# An antibody meets ferrous iron transport protein A

Let's begin on the surface our antibody covers. Here, ferrous iron transport protein A presents an alanine-rich helix, neighbouring strands and connecting loops, with hydrophobic side chains among charged ones.

The target reads: MTPGAEGASCVPPRPLSGLPAGRRGVIARIPLEDPAMAAELAALRLLPGEPVEVIEVMPLGGPVLVQTAGGVYALGRRLAGRIEVRGDP

Our starting Fv, heavy chain then light, reads: VH: EVQLVQSGAEVKKPGESLKISCQAFGYDFTEHLIEWIRQMPGQGLEWIGLILPGVNVANYNENFKGQATLSADKSSSTAYLQWSSLKASDTAMYFCARESNDPELFNALAYWGQGTMVTVSS VL: DVVMTQTPLSLPVTPGEPASISCTSGQSLLFSGGINFLHWYLQKPGQSPKLLIYKASNRFSGVPDRFSGSGSGTDFTLKISRVEAEDVGVYFCSQTRRRPFTFGQGTKLEIK

Computed backbone of the complex, before any changes:
Amino acid sequence: MTPGAEGASCVPPRPLSGLPAGRRGVIARIPLEDPAMAAELAALRLLPGEPVEVIEVMPLGGPVLVQTAGGVYALGRRLAGRIEVRGDP
Amino acid sequence: EVQLVQSGAEVKKPGESLKISCQAFGYDFTEHLIEWIRQMPGQGLEWIGLILPGVNVANYNENFKGQATLSADKSSSTAYLQWSSLKASDTAMYFCARESNDPELFNALAYWGQGTMVTVSS
Amino acid sequence: DVVMTQTPLSLPVTPGEPASISCTSGQSLLFSGGINFLHWYLQKPGQSPKLLIYKASNRFSGVPDRFSGSGSGTDFTLKISRVEAEDVGVYFCSQTRRRPFTFGQGTKLEIK
């Protein structure tokens, strides 16, 4: 990071599916290779710069329940694994 | 350096269409949203919508659905705002803008184009 | 839509004196962890808006320390400790808590 330049986080992003319950983060990246998936994520307010909080991680490969600015959603692990977040430690 | 360069001012008549461009420099165009905002004379700022340039997917303010169309061309690193059937009330300065490099600024808009003045008069 | 209301709308100030601008949102802008989705911009005459303050109280890179922001929830304040001639322009608060993003009406700061 150059002094005086716009600040940027040095903590690398990690998958949303890898965050434990109660953890908060900011979406850094979403999957861009699938336009239908990107459109669905945009409709859910799951866009870069948006805050998220993991409420619950369902067992046995079940969904991840997340709080977003647009509401609370259940995301399948595969989709949650493709959303990158930069979070509080 | 991140820079957004917009097309020049336009004078239009009611009923005509508009297409203005916003060319991005200094970063990977596909990795950041482009937001569009307008400023009507003597009034505040209105958010029009956003484009995800990597997948050419747009999301709109409900007030502008059916009027505004947002698109992006990855090969030229250029985002576009189109308006169909302009009215005199669409006279405004139109801006493209991009969020900070750091998503922890929560979509604060760190980079703005210079603006495109569009005048709609009979 | 989240309504953003600024006061005053016109702010004549003598150089070297402090200035204060209020911004009130119709809904809380507070999110988990004490984060407020409230930002301040300055639009100097003939220019695009420039980011001054993000997340209510953080100065953006290159912004002088005479600018400070405070507040939480629905009530926010931008302060300039000593107004300089280069501070002339229109100040906007803006929320990014919910789309559509919305802006205050603007406060025109002028040297009197």

Numbering is sequential along each chain, and residues labelled heavy or light are the antibody's. Every structure and binding effect here is computed, not measured in a laboratory. We compare each mutant with the best design so far.

## The heavy loops over strand and helix

We first swap heavy Pro103 to Ile. The proline, in CDR-H3, rests against target Ala28. Probably, the prediction says, this leaves the binder holding less tightly. No reliable pose emerges, so we can only suspect that proline's rigid ring supports this version of the loop.

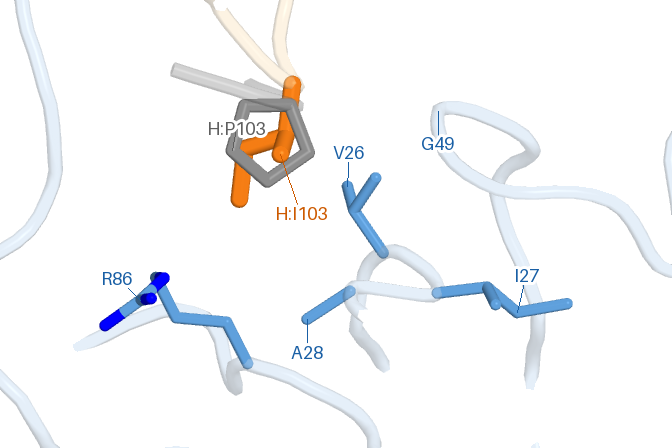
Heavy Pro103 to Ile near target Val26 and Ala28, with the old side chain gray, the new orange and the target blue. Throughout, dashed lines are the polar contacts of just the one model drawn; the text goes by what most predictions agree on, which may be fewer bonds.

Now take heavy Pro103 to Val together with heavy Thr30 to Ser, whose threonine grazes target Leu32. In this binder, the pair reduces predicted binding. The pose is uncertain; losing proline may matter again, but we cannot separate the swaps.

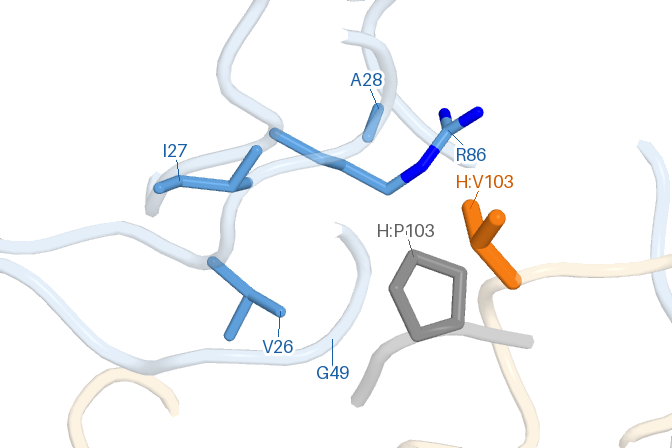
Heavy Pro103 to Val near target Val26 and Ala28.

Next come heavy Val55 to Leu and heavy Phe106 to Ser. Valine nestles against target Leu32, Pro35 and Ala38, and phenylalanine against target Val26. Honestly, the modelled mutant looks like a step backward. Without a dependable pose, crowding by leucine and loss of the ring's hydrophobic surface are both plausible.

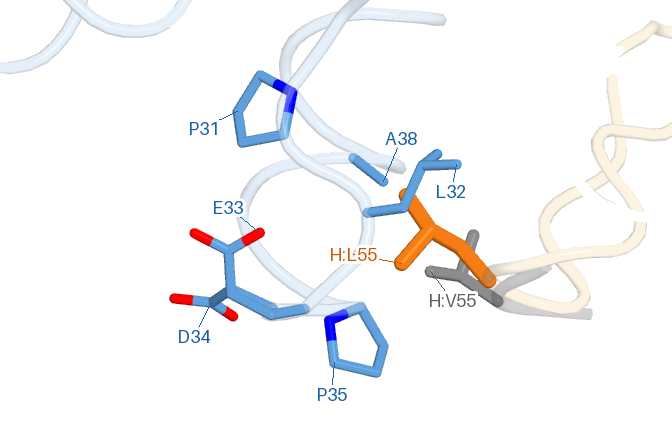
Heavy Val55 to Leu, overlaid on the earlier pose, near target Leu32, Pro35 and Ala38.

What about heavy Ser100 to Phe? This serine has no lasting target contact. Predicted binding with phenylalanine worsens. We have no trustworthy contacts to explain it, though the loop may lack room for a ring.

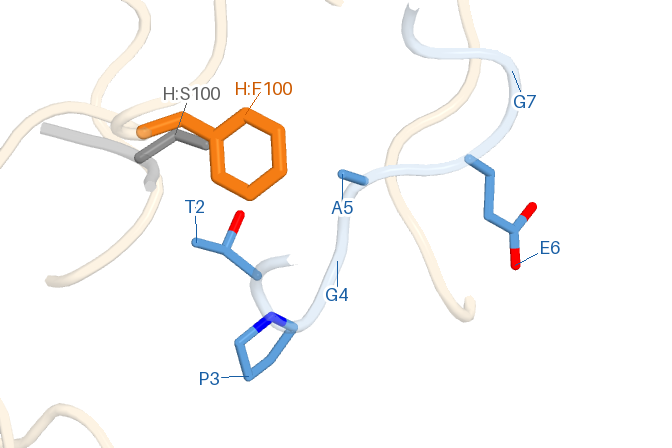
Heavy Ser100 to Phe near target Thr2 through Gly7.

Heavy Pro103 to Ile returns, again replacing the proline against target Ala28, alongside light Phe60 to Leu, which has no steady target partner. For binding to the target, the combination is predicted to be harmful. Its placement is unresolved, and the light swap apparently offers no rescue.

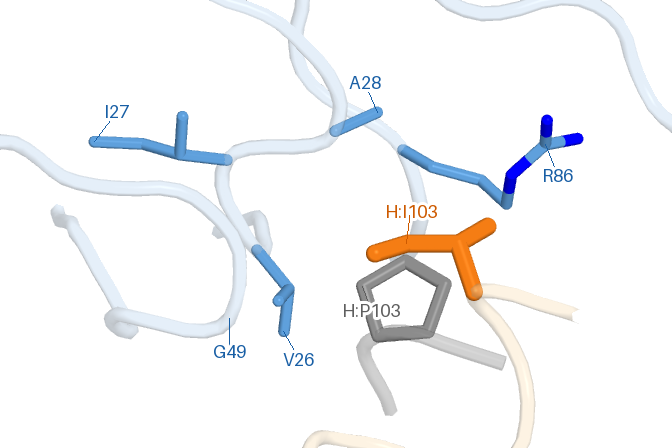
Heavy Pro103 to Ile near target Ala28 and Arg86.

## The rim and the first light loop

We swap heavy Tyr111 to Lys and light Ser61 to Asp. The tyrosine makes no regular contact, while the serine brushes target Glu6. The binder probably grips less tightly, according to the prediction. No clear pose results; aspartate might repel that glutamate, but either swap could be responsible.

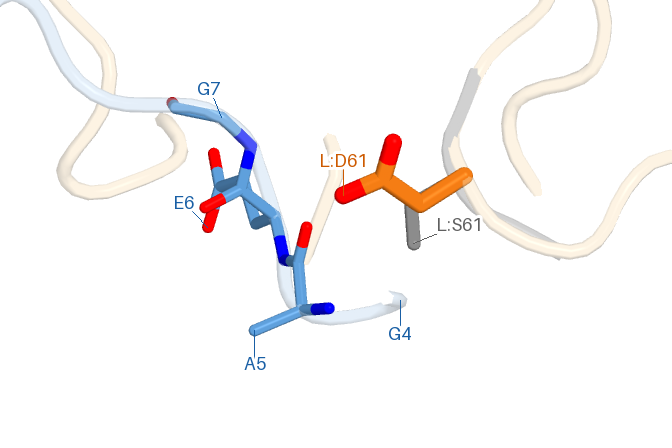
Light Ser61 to Asp, overlaid on the earlier pose, near target Ala5 and Glu6.

Consider heavy Thr30 to Asp, where threonine only just reaches target Leu32. In this binder, aspartate lowers computed binding. The geometry is uncertain, and so faint an original contact explains little.

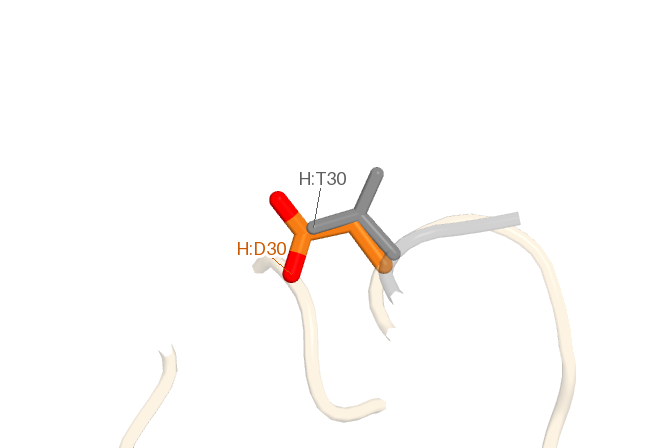
Heavy Thr30 to Asp, with no target residue close enough to draw.

Light Phe31 to Met replaces a ring lying against target Pro51. Frankly, this mutant looks like a setback in the prediction. It finds no convincing pose. Aromatic faces stack well on proline, and flexible methionine may be a poor substitute.

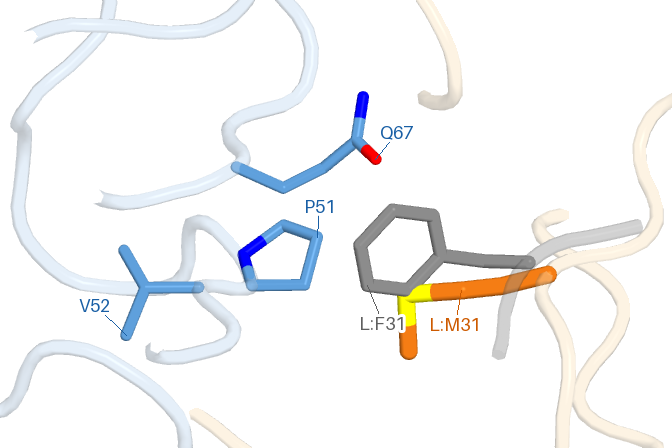
Light Phe31 to Met, overlaid on the earlier pose, near target Pro51 and Gln67.

## The helix face and CDR-H3

Still on the starting design, we swap heavy Val57 to Phe and heavy Phe106 to Tyr. The old residues touch target Ala39 and Val26, respectively. Predicted binding with the pair improves, and both carry forward.

Heavy Phe57 spans target Ala38, Ala39 and Ala42, whose small side chains leave room for a ring. Heavy Tyr106 keeps target Val26 and adds Pro51. The pose also shifts: heavy Leu33 meets target Leu47, heavy Leu52 moves to target Ile30 and Pro48, and heavy Pro103 leaves target Ala28. Broader hydrophobic packing probably helps, though neither swap earns sole credit.

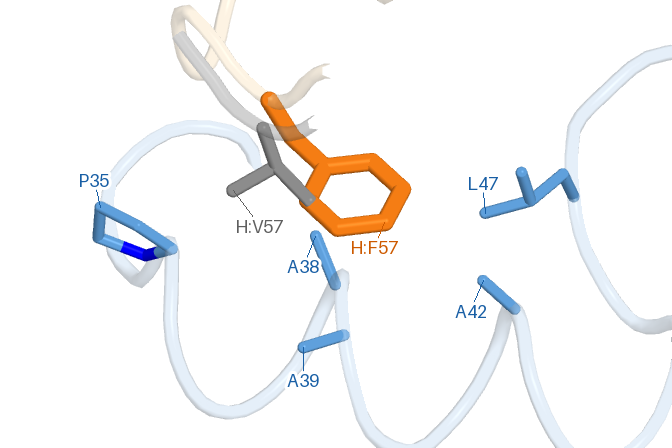
Heavy Val57 to Phe near target Ala38, Ala39 and Ala42.

Next is heavy Asp102 to Gly; the aspartate skims target Pro3, Gly4 and Ala5. For binding, the swap is predicted to be beneficial, so we keep it. Glycine makes no stable contact, but hydrogen bonds appear from heavy Tyr106 to target Asp88 and from light Arg99 to target Ala42's backbone, while some other contacts lapse. Perhaps flexibility lets this particular loop resettle.

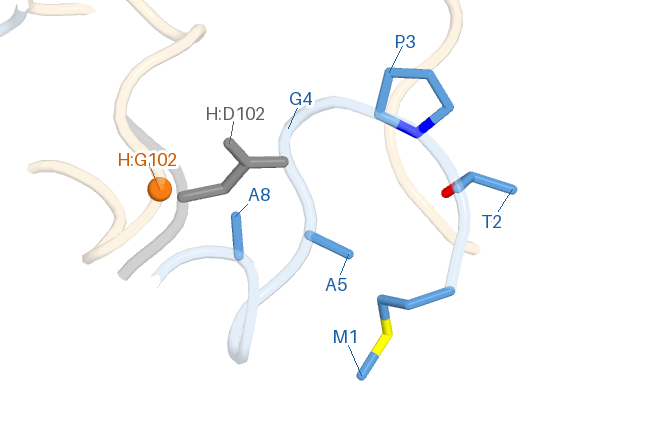
Heavy Asp102 to Gly near target Pro3, Gly4 and Ala5.

Now we revisit heavy Pro103 to Ile, with the proline lightly touching target Val26, Arg86 and Asp88. Probably, this leaves the modelled binder holding more tightly, and it stays. Isoleucine itself has no steady partner, but heavy Glu104 settles against target Val26 and heavy Leu50 regains target Leu47. So the same swap now goes the other way, perhaps because the shifted pose or neighbouring glycine changes what the loop needs.

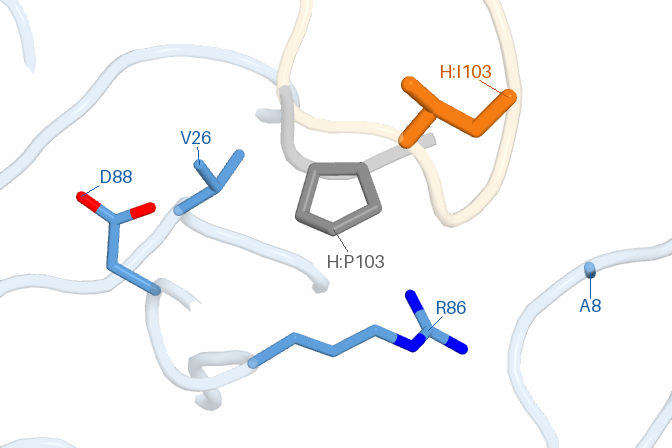
Heavy Pro103 to Ile near target Val26, Arg86 and Asp88.

## The light loops and their heavy neighbours

Take light Ile35 to Asp with light Arg99 to Leu. The isoleucine grazes target Arg24. The arginine, though close to target Arg45, forms a salt bridge with target Glu50 and hydrogen-bonds to target Ala42's backbone. In this binder, the pair sharply reduces predicted binding. No reliable pose remains. Leucine can supply neither polar link, making it a suspect, though it is not tested alone.

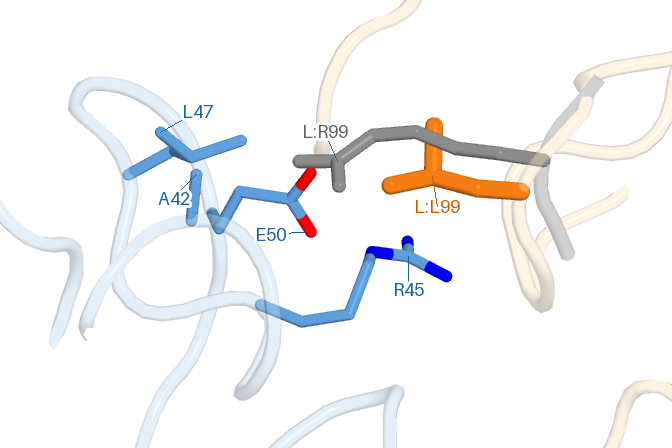
Light Arg99 to Leu near target Ala42, Arg45 and Glu50.

Then we have heavy Leu52 to Met and heavy Asn101 to Tyr. Leucine sits against target Ile30 and Pro48; asparagine brushes target Thr2, Glu6, Ala8 and Arg86. Honestly, the computed result looks like a big step backward.

Tyrosine hydrogen-bonds to target Arg86 and, through its backbone, to target Glu6. But methionine trades target Pro48 for Leu32, and heavy Glu31 loses its packing against target Arg29. The new bonds may not repay the disturbed fit.

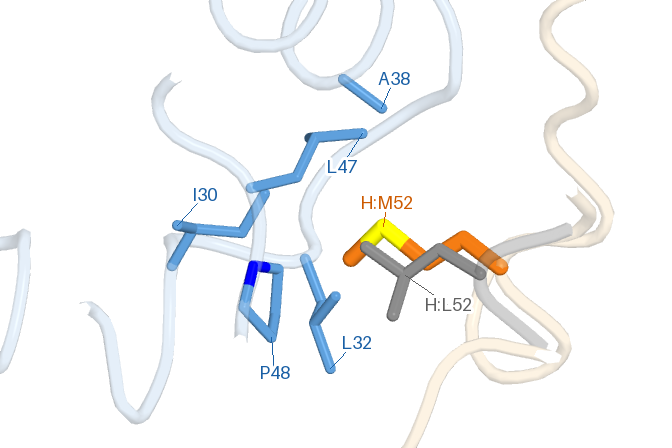
Heavy Leu52 to Met near target Ile30, Leu32 and Pro48.

We next swap heavy Glu99 to Asp and light Arg97 to Gly. The glutamate skims target Pro48 and Gly49. The arginine lies against target Ala69, hydrogen-bonds to that residue's backbone, and uses its own backbone to bond with target Arg45. Predicted binding with this pair worsens greatly. The pose is unresolved; glycine may remove an anchor and loosen the loop, although the shorter acid could contribute.

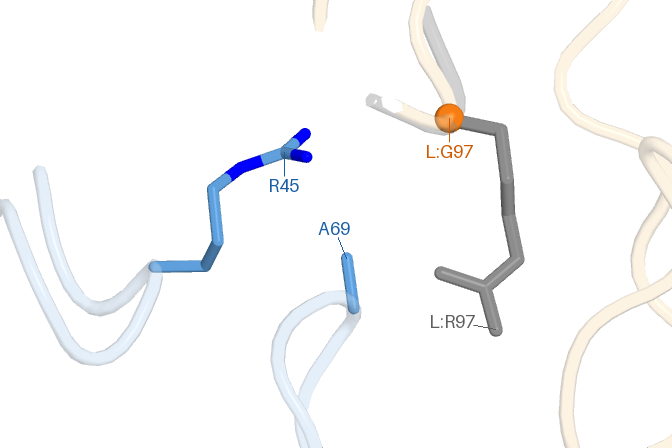
Light Arg97 to Gly, overlaid on the earlier pose, near target Arg45 and Ala69.

Now combine heavy Tyr106 to Met with light Ile35 to Asp. Tyrosine rests on target Pro51, and isoleucine just reaches target Arg24. For binding to the target, the pair is predicted to help, and both carry forward.

Methionine keeps the proline contact, while light Asp35 and heavy Glu104 both form salt bridges with target Arg24. Light Phe31 leans on that arginine too. Charge complementarity is a likely reason, though neither swap is isolated. This also deepens our suspicion of the earlier light Arg99 swap.

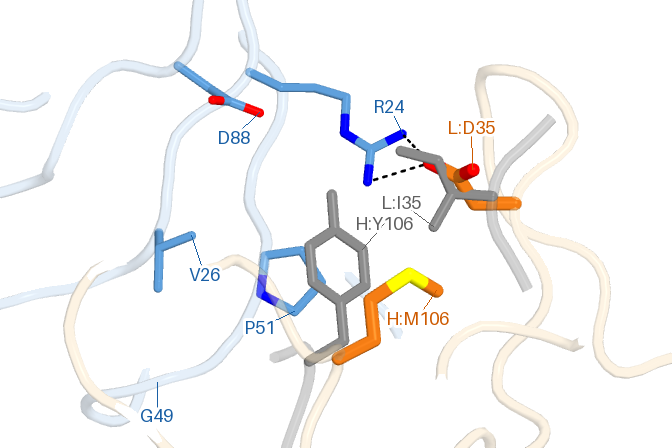
Heavy Tyr106 to Met and light Ile35 to Asp near target Arg24 and Pro51.

## The edge by target Glu6 and Arg86

Heavy His32 to Arg changes a residue without a persistent target contact. Probably, the prediction tells us, this leaves the binder attached less tightly. The arginine lands near target Arg86, suggesting repulsion, and light Arg97 loses its packing against target Ala69.

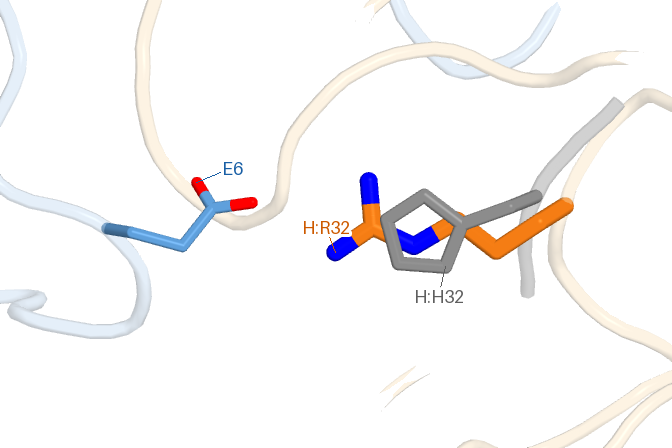
Heavy His32 to Arg near target Glu6.

Heavy Gly102 to Asp restores the original residue where glycine now grazes target Ala8 and Arg86. In this binder, the swap scarcely alters predicted binding, so glycine stays. Aspartate forms a salt bridge with target Arg86 but approaches target Glu6, and those effects may cancel. Glycine's earlier advantage seems to depend on context.

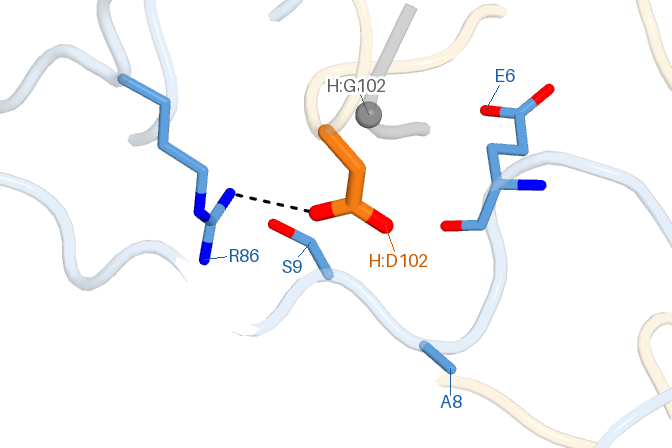
Heavy Gly102 to Asp near target Glu6 and Arg86.

## The whole interface

The best design overall carries heavy Phe57, Gly102, Ile103 and Met106, plus light Asp35. It is predicted to bind far better than the start, with a confidently modelled interface.

Its sequence reads: VH: EVQLVQSGAEVKKPGESLKISCQAFGYDFTEHLIEWIRQMPGQGLEWIGLILPGVNFANYNENFKGQATLSADKSSSTAYLQWSSLKASDTAMYFCARESNGIELMNALAYWGQGTMVTVSS VL: DVVMTQTPLSLPVTPGEPASISCTSGQSLLFSGGDNFLHWYLQKPGQSPKLLIYKASNRFSGVPDRFSGSGSGTDFTLKISRVEAEDVGVYFCSQTRRRPFTFGQGTKLEIK

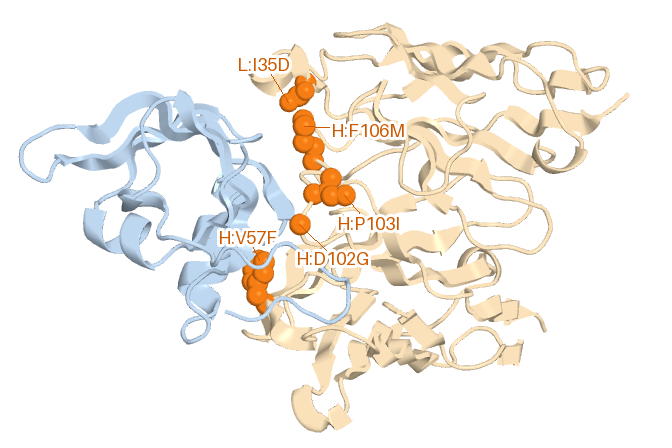
The final complex, target pale blue and binder pale orange, with side chains that differ from the start as orange spheres.

So what does this target want? The predictions favor hydrophobic cover: an aromatic ring at heavy 57 over the helix alanines, heavy Leu33, Leu50 and Leu52 around target Leu47 and Pro48, and light Phe31 with a sizeable side chain at heavy 106 against target Pro51.

Around that, they favor acids at light 35 and heavy 104 facing target Arg24, and arginines at light 97 and 99 reaching target Ala69 and Glu50. They discourage stripping those arginines, adding bulk at heavy 100, or placing positive charge beside target Arg86. Heavy 102 and 103 seem to act largely through loop shape, so judge them afresh whenever the pose or their neighbours change.